The binder covered a largely helical surface of a DUF1330 domain-containing protein from Eudoraea, where methionine, proline and phenylalanine side chains lay among lysines and glutamates. It was a nanobody (VHH) of 120 residues, numbered here sequentially along the chain. All structures and effects on binding came from computational prediction, and none was measured.

Target sequence: MINKSFMEVNKEHLQALAELPEDQELLMLNLLRYKDRVEETGLTGETAYKQYMMAASPFFEKVDAEIVFFGSPELMLIGPEDQELWDDILLVKYRNAGEFFKMTQAKGYPSELREQSLQDSRLIYCKPHIK

Starting nanobody: EVQLLESGGGEVQPGGSLRLSCAASGFTFSKDGMSWYRQAPGKQREWVSVIMASGITLYAESVKGRFTISRDNAKNTLYLQMSSLRAEDTAVYYCARHWLDDDDELQISWGQGTLVTVKP

A model of the two together, with the target as the first chain:
């Protein structure tokens, strides 16, 4: 019954991200599992996440970044059926780690709206093999 | 000075269509996310749709598949094409601009609204 939160950042890895070279592109993979309902607002988690994306959009537009993929996993062709089919996958490319921090550390960035919307998540730095 | 001027509201039969417009001035339109909200009588204002500067669009579940948000950056105009209208779509529709002030705090600028009435 004890829920382990996977919503908190690993501080040592965050420091490692901050030390990447300025010319290293940063691909951030988001795996999202929405709450059924956000207690604070009565919204579904999916709707609340859409509202988070709307509130975050001005911050996103101030940095050198683009959304590479946003979509819903539908069929587990290989893998466990119940536990690894996330609700949505969001892949964002930043020019470098500095752009990511500029966005996420901005005063007023709506991180609480993101946290409220999600039952679980992963945020994973990915290094591309293919350009 | 920022101005958002909605138009295109009116009366329509159930199943009908309307196109709302929002003429924007006083800011760099192409760099901001733009959205539509609505407020039915006696209810709180609710989000309907957003188009981000990137072009990504999102919709409230109640309107998905029936409404289409778009923008024309050359004309500084936001649109909402509404189709398959229902009585519950009756509301004042507001254009909204999402932007960051000089302190990087999120601000929302609102238009005055345009009334859409779907007759029973």

Initially, the binder's W47, V50 and H98 surrounded target M54, while its CDR2 residues M52 and L58 met target M53. CDR3 laid L100 and L106 against target P58 and F59, and paired D104 and E105 with target K62 and K107, respectively. Each variant was compared with the parent sequence, meaning the best design up to that point.

## Variant 1: L58W+D103E

L58W+D103E made predicted binding much weaker. In the parent sequence, L58 of CDR2 rested against target K50 and M53, while D103 of CDR3 only grazed target K107. The variant could not be placed reliably. Tryptophan may have been too bulky for the leucine's site, although the two changes were not separated.

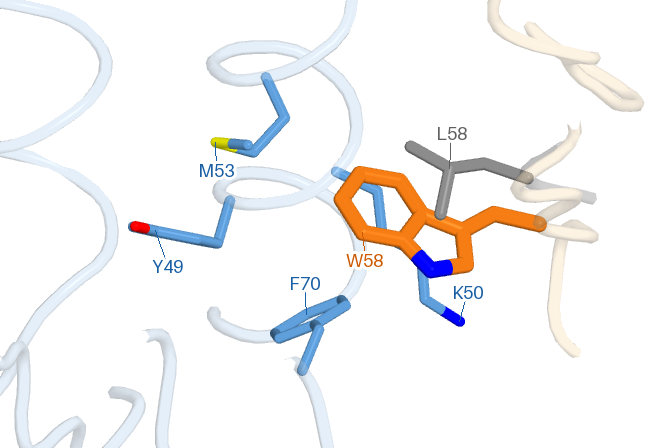
L58W is shown with target Y49, K50, M53 and F70, with the old side chain gray, the new one orange and target residues blue. Dashes in these pictures mark polar contacts in a single prediction; the text follows the consensus of the predictions, so the two can differ.

## Variant 2: Y59D+L100D

With Y59D+L100D, computed binding went down sharply. Y59 in CDR2 had formed a backbone hydrogen bond to target K50, and L100 in CDR3 had covered target P58, F59 and K62. No dependable complex emerged. A backbone bond can survive substitution, so the likelier cost was placing a carboxylate against proline and phenylalanine.

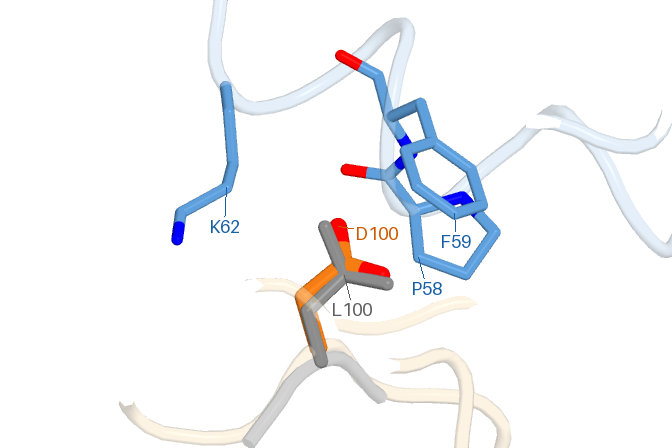
L100D is shown with target P58, F59 and K62, the variant overlaid on the parent's pose.

## Variant 3: M52Y+I108L

Predicted affinity was lower for M52Y+I108L. The binder's M52 had lain against target M53 and S57, whereas I108 in CDR3 had no consistent partner. The new geometry was uncertain, but a rigid ring may have fitted the helix less well than flexible methionine. An indirect effect of I108L remained possible.

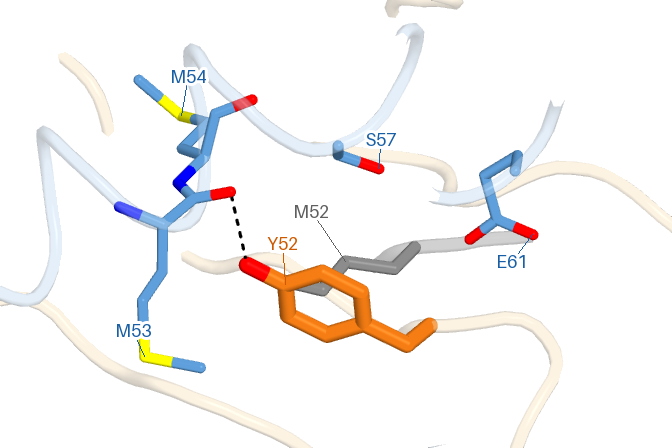
M52Y is shown beside target M53, M54, S57 and E61.

## Variant 4: L58V

L58V alone made the modelled interaction much weaker. The binder's leucine had reached target K50 and M53, and with valine no convincing binding arrangement was found. Valine is also hydrophobic, but is shorter and branches nearer the backbone, which suggested that this site depended on side-chain reach and shape.

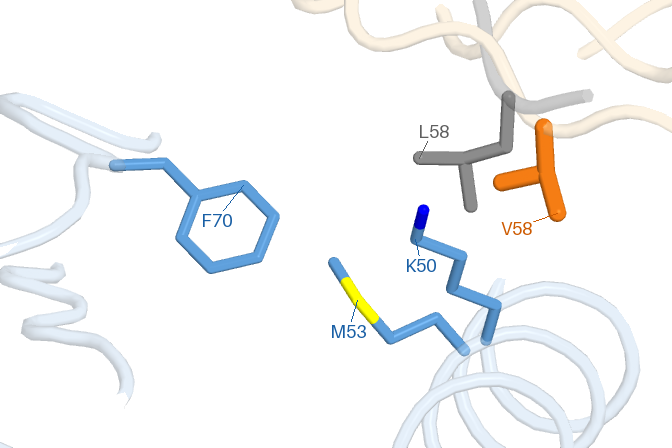
L58V appears with target K50, M53 and F70.

## Variant 5: S54R

S54R made predicted binding stronger and was carried forward. The serine in CDR2 had made no lasting contact. Arginine formed a salt bridge with target E61 and a hydrogen bond to the backbone of target A65. Its length and positive charge probably gave access to polar partners beyond serine's reach.

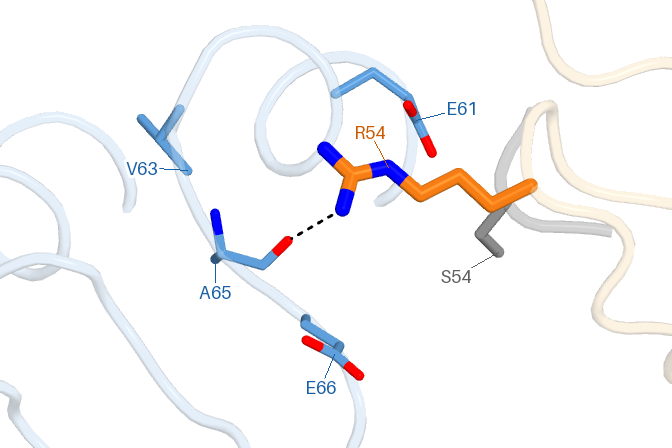
S54R is drawn with target E61, V63, A65 and E66.

## Variant 6: M52D+L58I

Computed binding fell steeply with M52D+L58I. In the new parent sequence, M52 contacted target M53 and S57, and L58 contacted target K50, M53 and F70. The variant's contacts could not be established. Burying a charge beside the target methionine, or moving the leucine's branch point, could each have disrupted this packing.

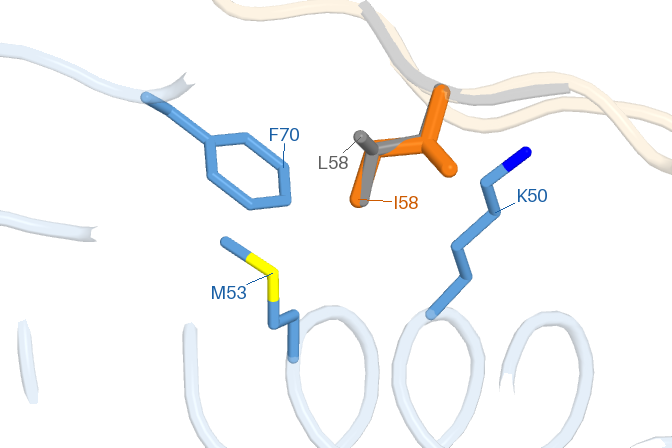
L58I is shown with target K50, M53 and F70, the variant overlaid on the parent's pose.

## Variant 7: A53V

A53V left predicted affinity essentially unchanged and was not retained. Both alanine and valine at this CDR2 position leaned on target E61. The larger side chain found no new partner, which may explain why it made so little difference.

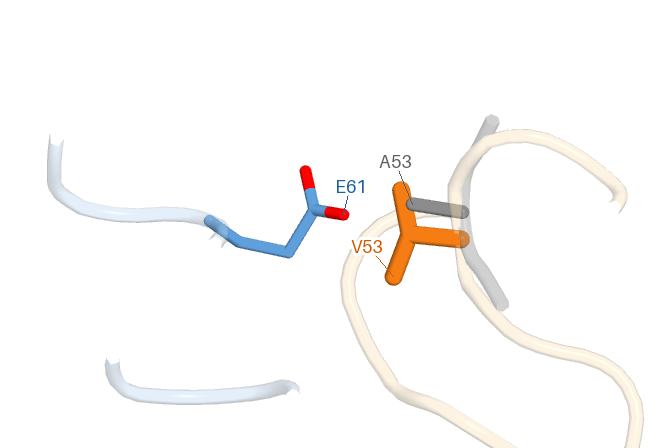
A53V is shown next to target E61.

## Variant 8: M52T+Y59W

The modelled interaction became much weaker with M52T+Y59W, and the nanobody's placement was unresolved. Threonine was perhaps too short to replace the binder's methionine against target M53 and S57. Tryptophan might also have shifted the CDR2 backbone that had bonded to target K50.

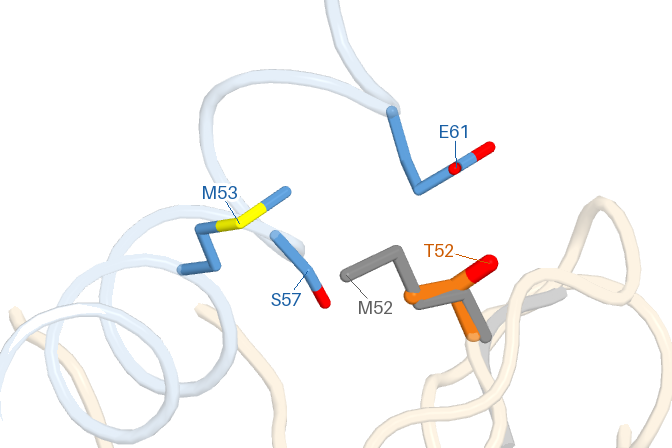
M52T appears with target M53, S57 and E61.

## Variant 9: S35I+M52I

For S35I+M52I, predicted affinity was far lower. S35 in CDR1 had just brushed target M54, next to the target M53 contacted by binder M52. There was no trustworthy structure to inspect, but isoleucine could have crowded the serine's site or, despite being hydrophobic, failed to match methionine's unbranched reach.

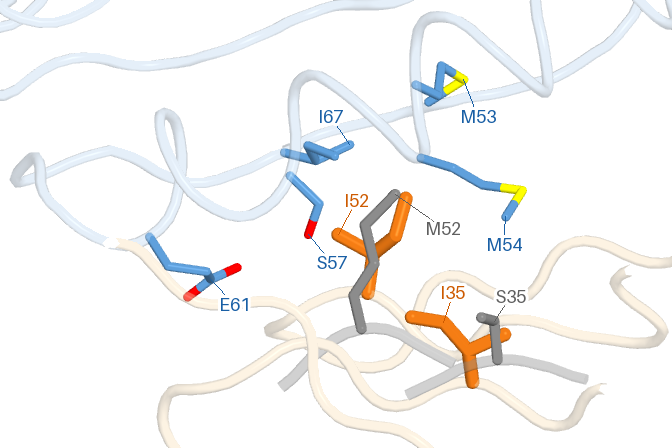
M52I and S35I are drawn with target M53, M54, S57, E61 and I67.

## Variant 10: I56L+H98I

Computed binding went up with I56L+H98I, and both changes entered the parent sequence. In CDR3, H98 had contacted target M54, and I98 kept that contact while adding target P58. In CDR2, I56 had grazed target I67, and L56 lightly touched target M53 as well. A better nonpolar match at position 98 was the more apparent explanation, although neither change was tested alone.

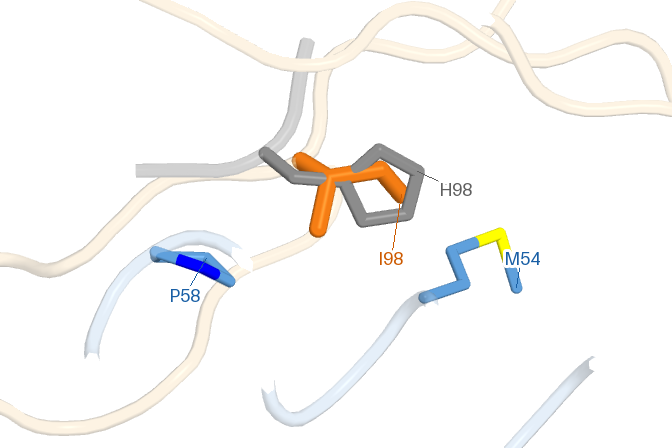
H98I is shown with target M54 and P58.

## Variant 11: R54Y

Predicted binding stayed about level with R54Y, so arginine was kept. Tyrosine gave up the salt bridge to target E61 and the hydrogen bond to target A65, settling instead against target S57, F60 and I67. Binder M52 also gained contact with target M54. The added packing apparently offset the lost polar interactions.

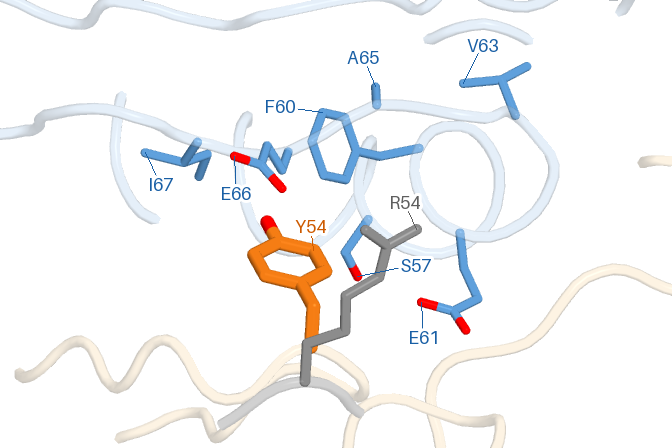
R54Y appears with target S57, F60, E61, V63, A65, E66 and I67.

## Variant 12: G33A+A53V

G33A+A53V gave higher predicted affinity and became the parent sequence. G33 in CDR1 had lacked a stable contact, whereas alanine just reached target S57. Binder position 53 stayed against target E61. The earlier neutral result for A53V pointed toward G33A or the combination, though the background had since changed. These contacts scarcely explained the gain; alanine may also have stiffened the backbone.

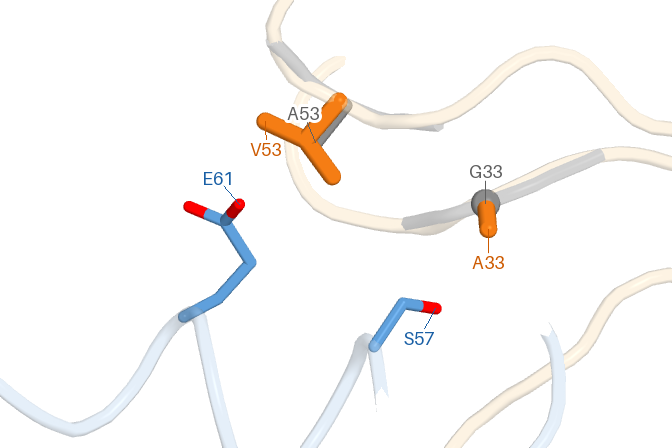
A53V and G33A are shown with target S57 and E61.

## Variant 13: S35W+L106D

S35W+L106D greatly weakened the modelled interaction. The binder's S35 had sat at the edge of target M54, and its L106 had covered target A55 and P58. The variant had no well-defined position on the target. Tryptophan may have overfilled a small space, while aspartate would have poorly matched the leucine's nonpolar partners.

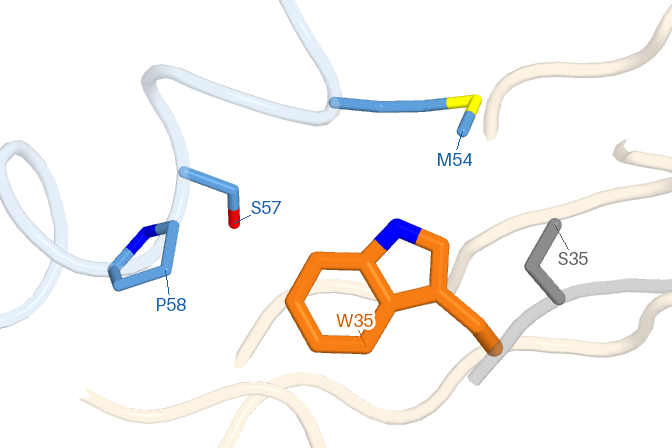
S35W is drawn with target M54, S57 and P58.

## Variant 14: L56G+D104P

Predicted binding was far weaker after L56G+D104P. L56 in CDR2 had made only glancing contact with target M53 and I67, while D104 in CDR3 had formed a salt bridge with target K62. The resulting complex was too uncertain to interpret. Besides removing a charge, the changes could have distorted both loops, since glycine loosens a backbone and proline constrains it.

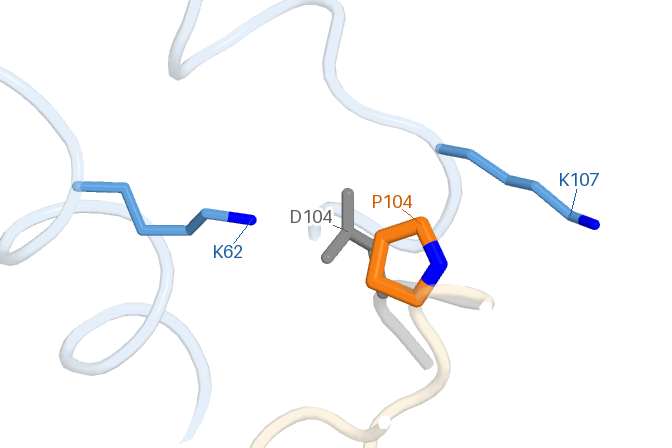
D104P is shown with target K62 and K107, the variant overlaid on the parent's pose.

## Variant 15: L58V+D104Y

With L58V+D104Y, computed binding dropped markedly. The changes shortened the binder side chain facing target K50, M53 and F70 and removed the charge paired with target K62, leaving no credible docked structure. L58V alone had already caused a large predicted loss, so the result said little about D104Y.

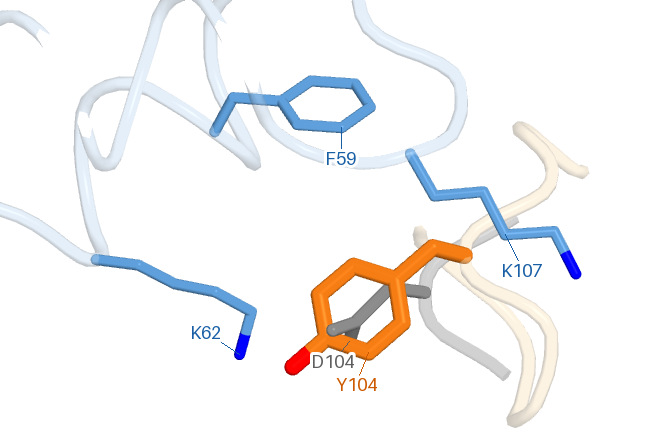
D104Y appears with target F59, K62 and K107.

## The resulting design

The best design was variant 12, which carried G33A+A53V+S54R+I56L+H98I relative to the start. Its predicted binding was much stronger than that of the starting nanobody, and its interface was modelled with confidence.

Final sequence: EVQLLESGGGEVQPGGSLRLSCAASGFTFSKDAMSWYRQAPGKQREWVSVIMVRGLTLYAESVKGRFTISRDNAKNTLYLQMSSLRAEDTAVYYCARIWLDDDDELQISWGQGTLVTVKP

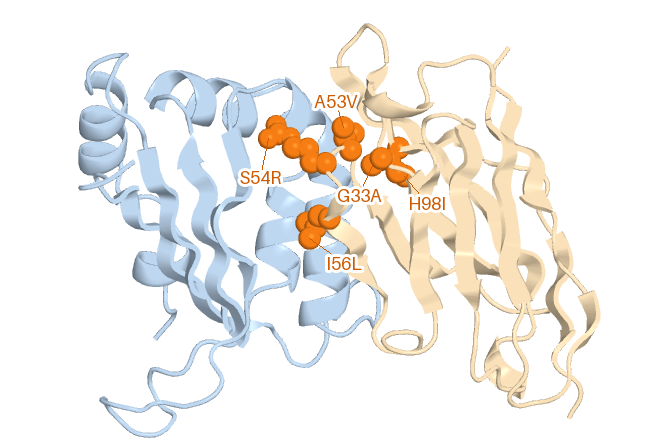
The whole final complex is shown with the target pale blue, the binder pale orange and the side chains that differ from the start as orange spheres.

Overall, the predictions favored closely fitted nonpolar side chains along the target helix. Binder W47, V50 and I98 gathered around target M54, binder M52 and L58 flanked target M53, and binder L100 and L106 together covered target A55, P58 and F59. The clearest preference was for leucine at position 58, where even valine was costly. Methionine appeared preferable at 52, although every replacement there came with a second change.

Around this core, the favored binder offered arginine at 54 to target E61, with tyrosine a comparable alternative through packing, and acidic residues at 104 and 105 to target K62 and K107. It also combined alanine at 33 with valine at 53, and leucine at 56 with isoleucine at 98. On the less direct evidence of paired changes, the predictions argued against bulky residues at binder position 35, aspartate at the nonpolar positions 52, 100 and 106, replacement of Y59, and glycine at 56 together with proline at 104.